# Side-chain swaps in a nanobody against an ArsR-type protein

The target is an HTH arsR-type domain-containing protein from Methanocorpusculaceae: MTEQIFKALGDATRLRIVALLMQRELCVCEVMDCLDLSQPNASRHLTILKNAGVLSGRKQAQWAYYKISETFPEELYQYLSKTAPEIPGYAAAIERLHNSTAAEKCGCTHEEKKS

The starting binder is a 126-residue nanobody (VHH): QVQLVESGGGLVQAGGSLRLSCAASGRTSRLAAMGWFRQAPGKEREIVGAIMNAGGGTYYADSVRGRVTISRDYAQNTVYLQMNSLKPEDTAVYYCAASRSFKYLWEVPENDFDYWGQGTQVTVSS

Predicted complex (target, then binder):
């Protein structure tokens, strides 16, 4: 539902989360590390985004992983991709993503090479 | 279901500059990266550089660092490779490539790229 999507995206933290996930699938630990969020806070935002159809989630072993849903509207994806560099705090978050050791510390594994 | 078309190749003197363009069409919004590879005669294809979606940064191979710049025009769905201070060893077929996902900014392996252009020849004369 379009209304649910816009409500879910109407939050600065959730916009940062969505922009990070445009790089790759992330586990909760990586989101926490990049955005300096507590686990309850990160999980709450991720659940809101998933319930709105912005993200899809999966579990592997004991870890939850999230990515942008394949059903998320393409035109909105393109707009958010273009505007992501303007999101306050995103530049620092993306730098932390590229330097993060959170996945190794938490033991979460990432998606293998594309098929 | 992405098509990539390169343009801008040609003959240029050593020390000169050239700008390559890669126009993308199809389902382009979900591309995590677009980049440039090159293959010189008798050599393996190698990365030149890549630009990540959503402001994720750029990567340049050591052999071209400081001499090339990759940029993207979202309105035109086009990625550019500006090459300066060209050397004869830059002579190659240059390929545009795009990927749906990547692991790390500093490690952009060829196997991560799903879509490839036809290539455009760049020849740098001495």
């Amino acid at each position: 539902m379009t209304e649910q999507i816009f409500k879910a995206l109407g939050d600065a933290t959730r916009l940062r989360i969505v922009a990070l996930l445009m790089q790759r699938e992330l586990c909760v630990c990586e989101v926490m590390d990049c955005l300096d969020l507590s686990q309850p806070n990160a999980s709450r935002h991720l659940t809101i985004l998933k319930n709105a159809g912005v993200l899809s989630g999966r579990k592997q072993a004991q870890w939850a992983y999230y990515k942008i849903s394949e059903t998320f509207p393409e035109e909105l994806y393109q707009y958010l991709s273009k505007t992501a560099p303007e999101i306050p705090g995103y530049a620092a978050a993306i730098e932390r993503l590229h330097n993060s050791t959170a996945a190794e510390k938490c033991g979460c594994t990432h998606e293998e090479k594309k098929s | 279901q992405v098509q990539l078309v390169e343009s801008g190749g040609g003959l240029v003197q050593a020390g000169g500059s050239l700008r390559l363009s890669c126009a993308a069409s199809g389902r382009t919004s979900r591309l995590a990266a677009m980049g440039w590879f090159r293959q010189a005669p008798g050599k393996e294809r190698e990365i030149v550089g890549a630009i990540m979606n959503a402001g994720g940064g750029t990567y340049y191979a050591d052999s071209v660092r400081g001499r090339v710049t990759i940029s993207r025009d979202y309105a035109q769905n086009t990625v550019y490779l500006q090459m300066n201070s060209l050397k004869p060893e830059d002579t190659a077929v240059y390929y545009c490539a795009a990927s749906r996902s990547f692991k790390y900014l500093w490690e952009v392996p060829e196997n991560d790229f799903d879509y490839w252009g036809q290539g455009t020849q760049v020849t740098v004369s001495s």

In the starting model, the binder's CDR1 sits against target E70, E74 and Y77. CDR2 meets target M22, Q23, S81, Y90 and H98, while CDR3 reaches target R24 and H98. Numbering is sequential along each chain and follows no antibody scheme, and every swap is in the binder. All structures and binding outcomes here are computed estimates that only experiments could confirm.

## G55S and L105Q

With G55S and L105Q, the candidate scores far below the starting design. Binder G55 in CDR2 grazes target P85, Y90 and I94, and binder L105 in CDR3 rests on target H98. The new, polar residues cannot be placed reliably. Crowding at 55 or lost nonpolar contact at 105 could be responsible.

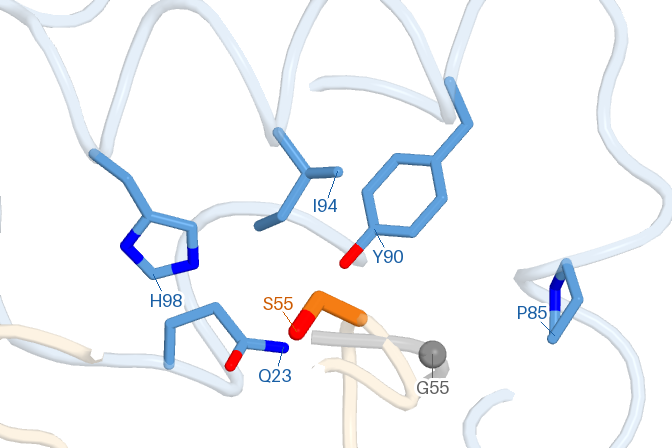
G55S overlaid on the earlier pose near target P85, Y90 and I94, with the old side chain gray, the new one orange and target residues blue. Here and below, any dashes link polar atoms that lie close in one sampled model; the description keeps to bonds found in a majority of the models.

## R30M and W106S

Pairing R30M with W106S scores far below the start. Binder R30 in CDR1 forms a salt bridge with target E74, hydrogen-bonds to the backbone of target S69 and F72, and lies against target Y77. Methionine cannot supply those polar bonds, and serine lacks the ring that binder W106 lays on target H98. No dependable complex emerges.

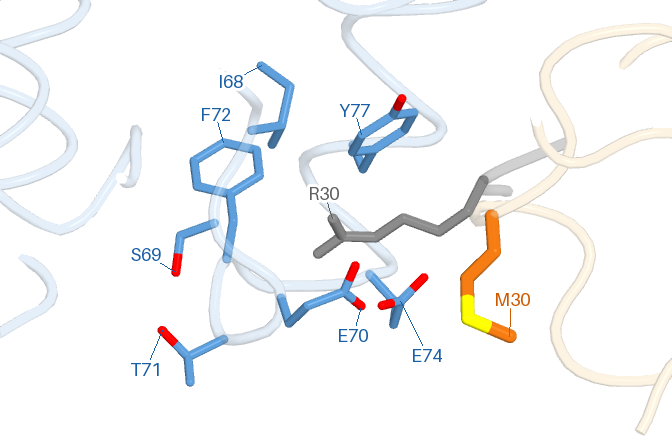
R30M overlaid on the earlier pose beside target S69, F72, E74 and Y77.

## A54I and G56S

The A54I and G56S candidate scores far below the starting design. In CDR2, binder A54 fits against target M22 and bonds through its backbone to target Y90, while the G56 backbone bonds to target H98. Both swaps add bulk where the main chain approaches the target, which may explain why the docking becomes uncertain.

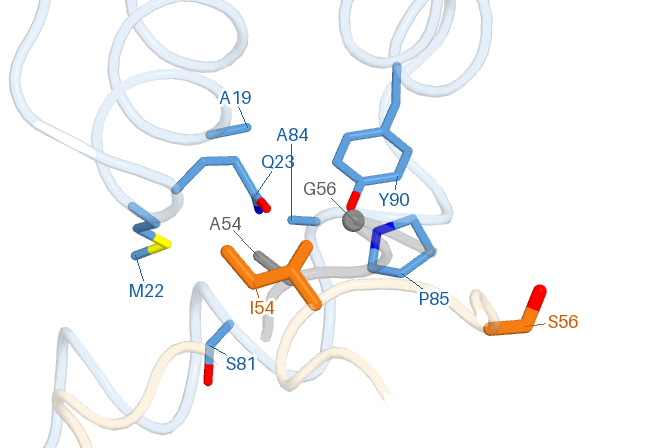
A54I and G56S, with target M22, Q23, S81 and Y90.

## R30Y and G56N

R30Y together with G56N also scores far below the start, leaving no trustworthy pose. Tyrosine lacks the charge that pairs binder R30 with target E74. Asparagine may restrict the backbone at binder 56, which bonds to target H98 when it is glycine. Either change could account for the drop.

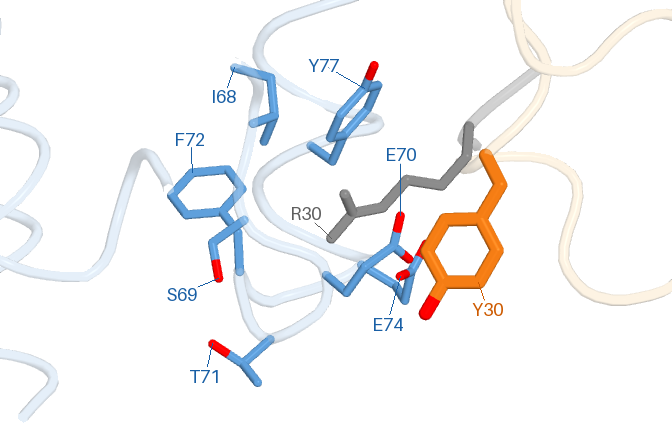
R30Y overlaid on the earlier pose beside target S69, F72, E74 and Y77.

## G56R and D114S

Combining G56R and D114S gives a candidate that scores far below the start, with its placement unresolved. Binder D114 in CDR3 has no persistent target contact in the starting model. Suspicion therefore leans toward the long arginine replacing G56 beside target H98, though the effects are not separated.

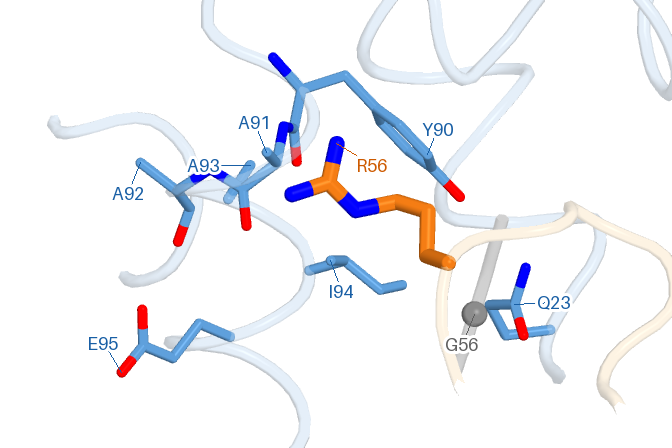
G56R overlaid on the earlier pose near target Q23, Y90 and I94.

## N53Q and N111V

The candidate carrying N53Q and N111V scores below the starting design. Binder N53 in CDR2 hydrogen-bonds to target S81 and, through its backbone, to target Q23. Binder N111 in CDR3 only brushes target K113. Glutamine's extra carbon may misalign the amide, but the modelled complex is too uncertain to show this.

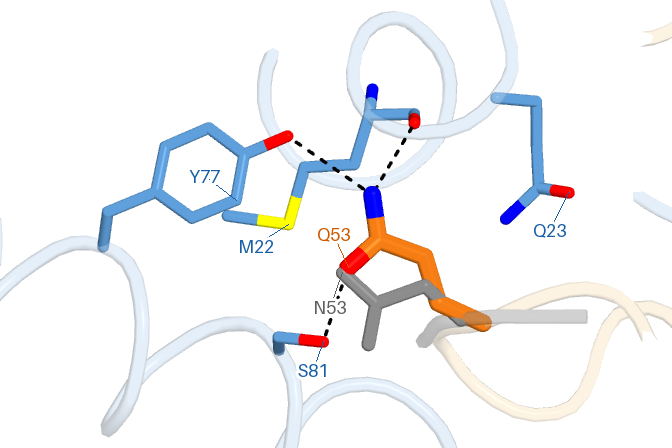
N53Q, with target M22, Q23, Y77 and S81.

## A54L and G56V

A54L with G56V scores far below the start. Leucine replaces the small methyl group against target M22, and branched valine replaces the glycine bonded to target H98. With no reliable pose to inspect, poor fit of the enlarged loop is a plausible but untested explanation.

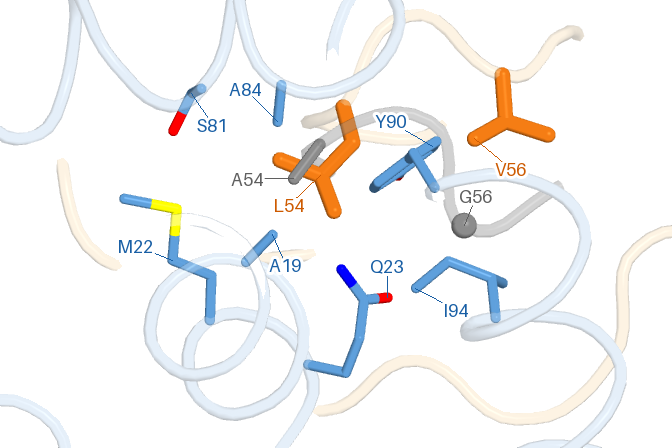
A54L and G56V, with target M22, Q23, Y90 and I94.

## R30E and D112N

Swapping in R30E and D112N yields a candidate that scores far below the start and has no settled position. Glutamate at binder 30 would face target E70 and E74 with a like charge, and cannot donate arginine's hydrogen bonds. That seems the likelier cause, since binder D112 in CDR3 only skims target K113.

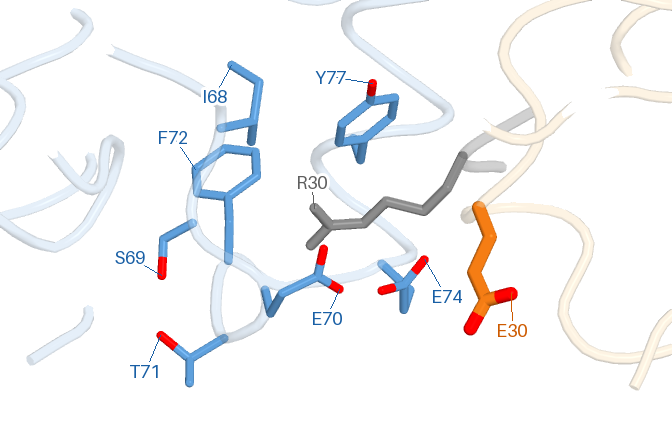
R30E overlaid on the earlier pose beside target E70, F72, E74 and Y77.

## G55Y and S101D

With G55Y and S101D, the design scores far below the start and cannot be docked with confidence. Binder S101 in CDR3 has no lasting target contact to lose. At binder 55, a large ring may not fit where glycine passes target P85, Y90 and I94.

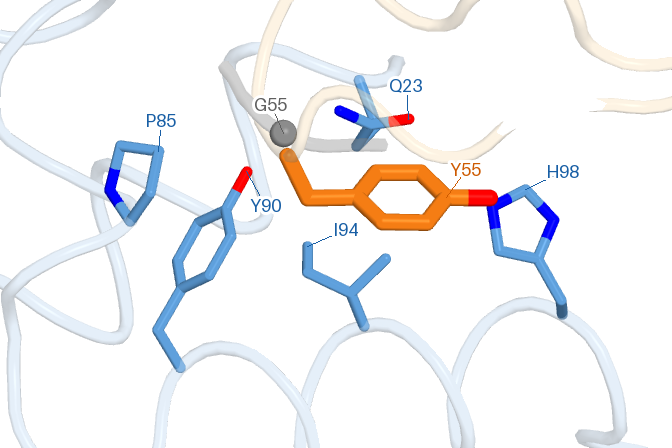
G55Y, with target P85, Y90, I94 and H98.

## K103Y and Y104N

The K103Y and Y104N candidate scores above the start and becomes the best design so far. In CDR3, binder K103 offers a backbone hydrogen bond to target R24, whereas Y103 lies against target R24, H110 and K113. An aromatic ring plausibly suits these basic residues better than another positive charge. Binder 104 has no stable target contact before or after, but its swap may still contribute.

Elsewhere, binder A32 and the F102 backbone gain contacts with target Q23, while binder S29 and R30 lose their packing on target Q78 and E70, respectively. Both swaps carry forward.

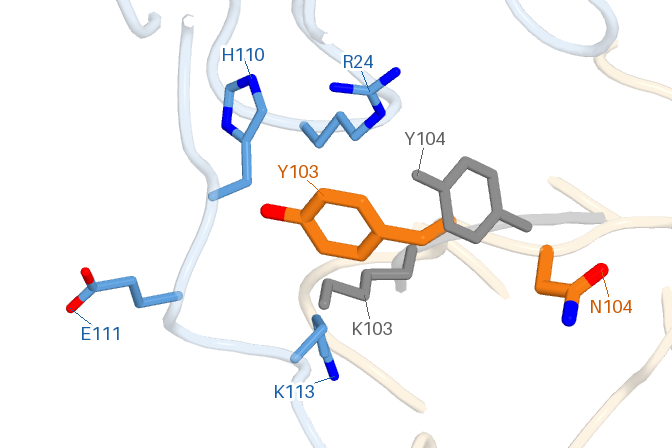
K103Y and Y104N, with target R24, H110 and K113.

## Y103E and N111T

Y103E paired with N111T scores below the best design so far. The tyrosine's contact with target R24, H110 and K113 shrinks to a glancing touch of R24 by glutamate. Binder 111 goes from no regular contact to brushing target S115. This suggests that opposite charge does not replace the ring's broad surface.

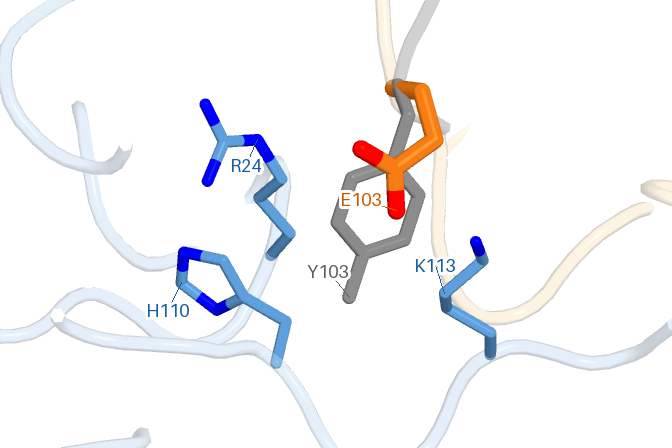
Y103E, with target R24, H110 and K113.

## R100K and F102V

With R100K and F102V in CDR3, the candidate scores far above the best design so far and takes its place. Binder R100 has a salt bridge with target E70, whereas K100 merely grazes target Q23. V102 keeps the backbone-to-backbone hydrogen bond that F102 makes with target Q23 and adds a backbone bond to target R24. Binder S101 now also rests on target R24, while binder G56 loses its bond to target H98 and L105 its packing there.

The smaller side chains may let CDR3 settle closer to target Q23 and R24, though neither swap can be credited alone. Both carry forward.

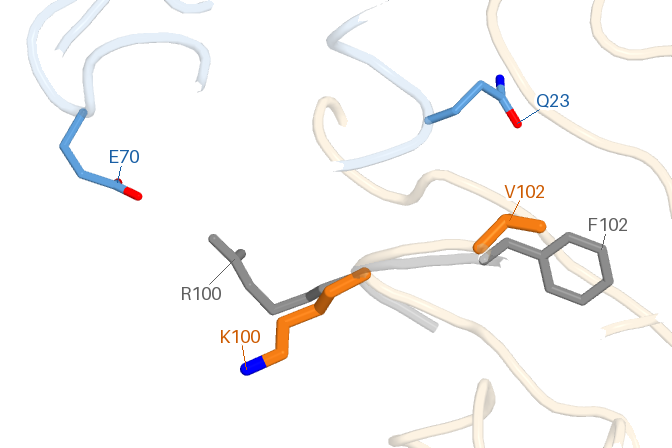
F102V and R100K, with target Q23 and E70.

## R30L and S101I

R30L plus S101I scores far below the best design so far, with no credible pose. Leucine cannot reproduce arginine's bonds to target S69, F72 and E74, a shortcoming common to every replacement tried at binder 30. Isoleucine may also crowd the spot where binder S101 meets target R24.

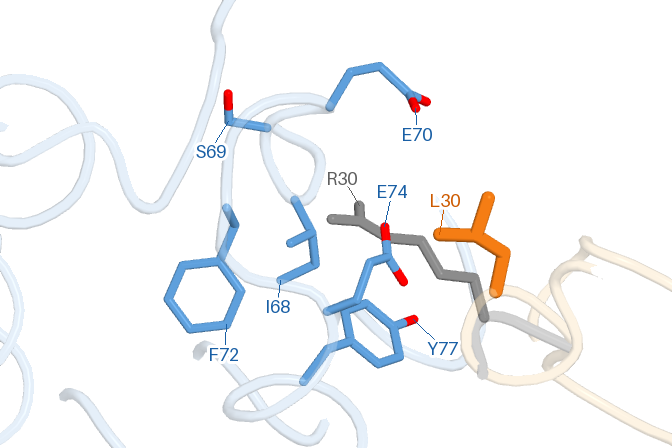
R30L overlaid on the earlier pose beside target S69, F72, E74 and Y77.

## R27T and N53Y

The R27T and N53Y candidate scores far below the best design so far. Binder R27 in CDR1 by now only brushes target E70, and threonine makes no consistent contact. Y53 bonds to target S81 through its backbone but lacks N53's bond to target Q23. Binder G55 gains a backbone bond to target S81, but binder A32, M52 and A54 lose contacts with target Q23, H98 and S81, respectively. The larger residue at 53 appears to displace CDR2.

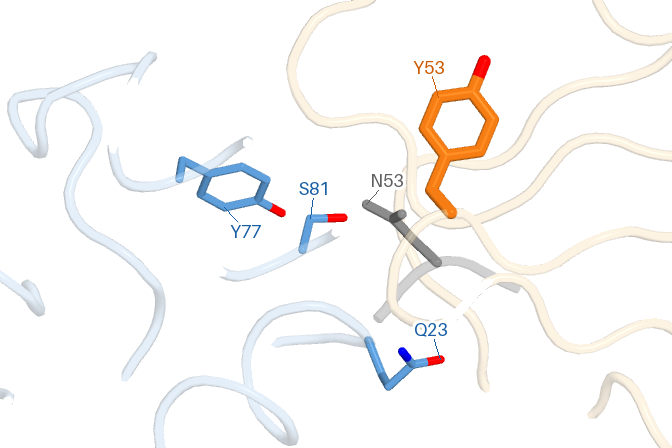
N53Y, with target Q23, Y77 and S81.

## A54Q and G56N

Together, A54Q and G56N score far below the best design so far. Q54 touches more of the target than alanine does, lying against M22, S81, A84 and Y90 and hydrogen-bonding to Q23 and Y90. However, alanine's backbone bond to target S81 disappears, as does binder N53's to target Q23. Binder 56 loses its light contact with target Q23, I94 and H98. The added side-chain contacts seem not to repay the disturbed backbone fit.

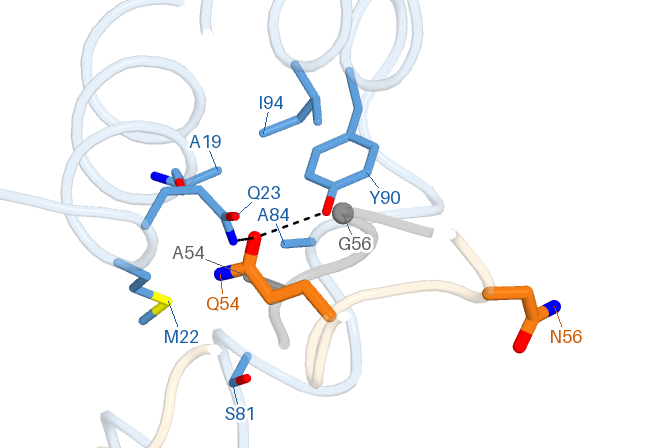
A54Q and G56N, with target M22, Q23, S81, A84 and Y90.

## A54V and G56D

A54V combined with G56D scores far below the best design so far. Valine nestles against target M22, S81, P85 and Y90, keeping the backbone bond to Y90 but not the one to S81. D56 has no sustained target contact, and binder N53 again loses its bond to target Q23. Even modest enlargement at these two positions seems to unseat the loop.

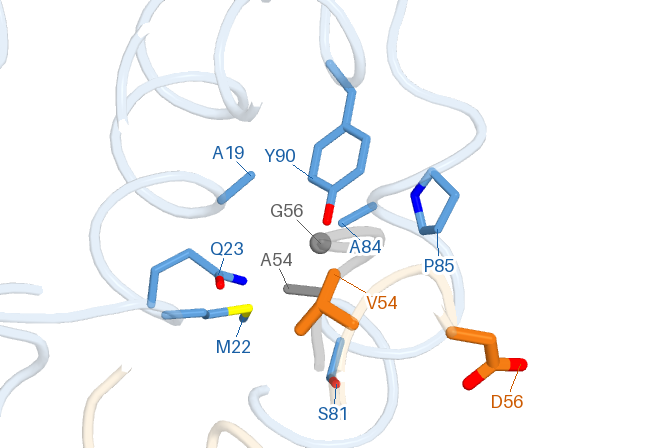
A54V and G56D, with target M22, Q23, S81, P85 and Y90.

## G55T and N111S

The candidate with G55T and N111S scores far below the best design so far, and its pose is unreliable. Binder G55 skims target S81, A84, P85, Y90 and I94, so threonine may lack room or disfavor the loop's shape. Serine also shortens binder N111, which now rests against target K113.

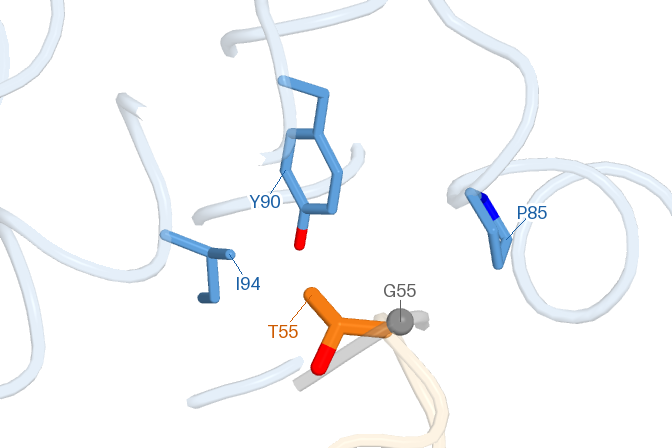
G55T overlaid on the earlier pose near target P85, Y90 and I94.

## E107K and N111S

E107K with N111S scores below the best design so far. Binder 107 in CDR3 makes no steady contact with either charge. S111 trades asparagine's packing on target K113 for faint touches of target K113, K114 and S115, and binder L105 replaces M52 against target H98. Looser contact at 111 may contribute. The smaller drop than with G55T and N111S hints that G55T is costly in that pair.

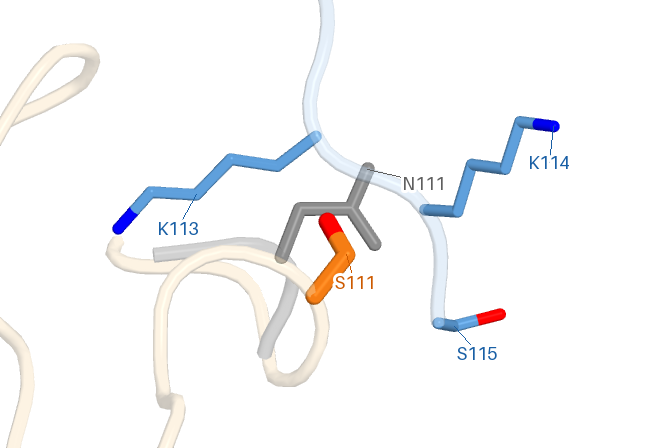
N111S, with target K113, K114 and S115.

## The final design

The best design overall carries R100K, F102V, K103Y and Y104N and scores far above the start: QVQLVESGGGLVQAGGSLRLSCAASGRTSRLAAMGWFRQAPGKEREIVGAIMNAGGGTYYADSVRGRVTISRDYAQNTVYLQMNSLKPEDTAVYYCAASKSVYNLWEVPENDFDYWGQGTQVTVSS

Its interface is predicted with moderate confidence.

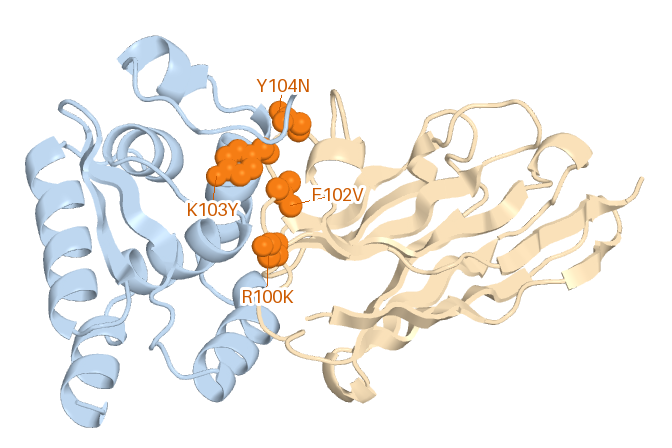
The whole final complex, with the target pale blue, the binder pale orange and side chains that differ from the start as orange spheres.

## What the target wants from a binder

The predictions favor arginine at binder 30, pairing with target E74 and bonding to the backbone of target S69 and F72, with binder S29 also bonding to E74. Every candidate with a neutral or acidic residue at 30 scores far below its parent.

Against target M22, Q23, S81 and Y90, they favor a compact CDR2 of N53, A54, G55 and G56. Enlarging these residues is best avoided, even when it adds contacts, probably because the loop relies on close backbone hydrogen bonds. Binder M52 and W106 supply nonpolar surface against target H98.

In CDR3, the models favor K100 with V102, whose backbone bonds to target Q23 and R24, and a small S101 beside R24. At 103 they prefer an aromatic ring against target R24 and H110 over lysine or glutamate, alongside N104. Binder N111, D112 and D114 meet target K113 through packing, a backbone bond and a salt bridge, respectively. Because all swaps come in pairs, these preferences for individual positions remain inferences.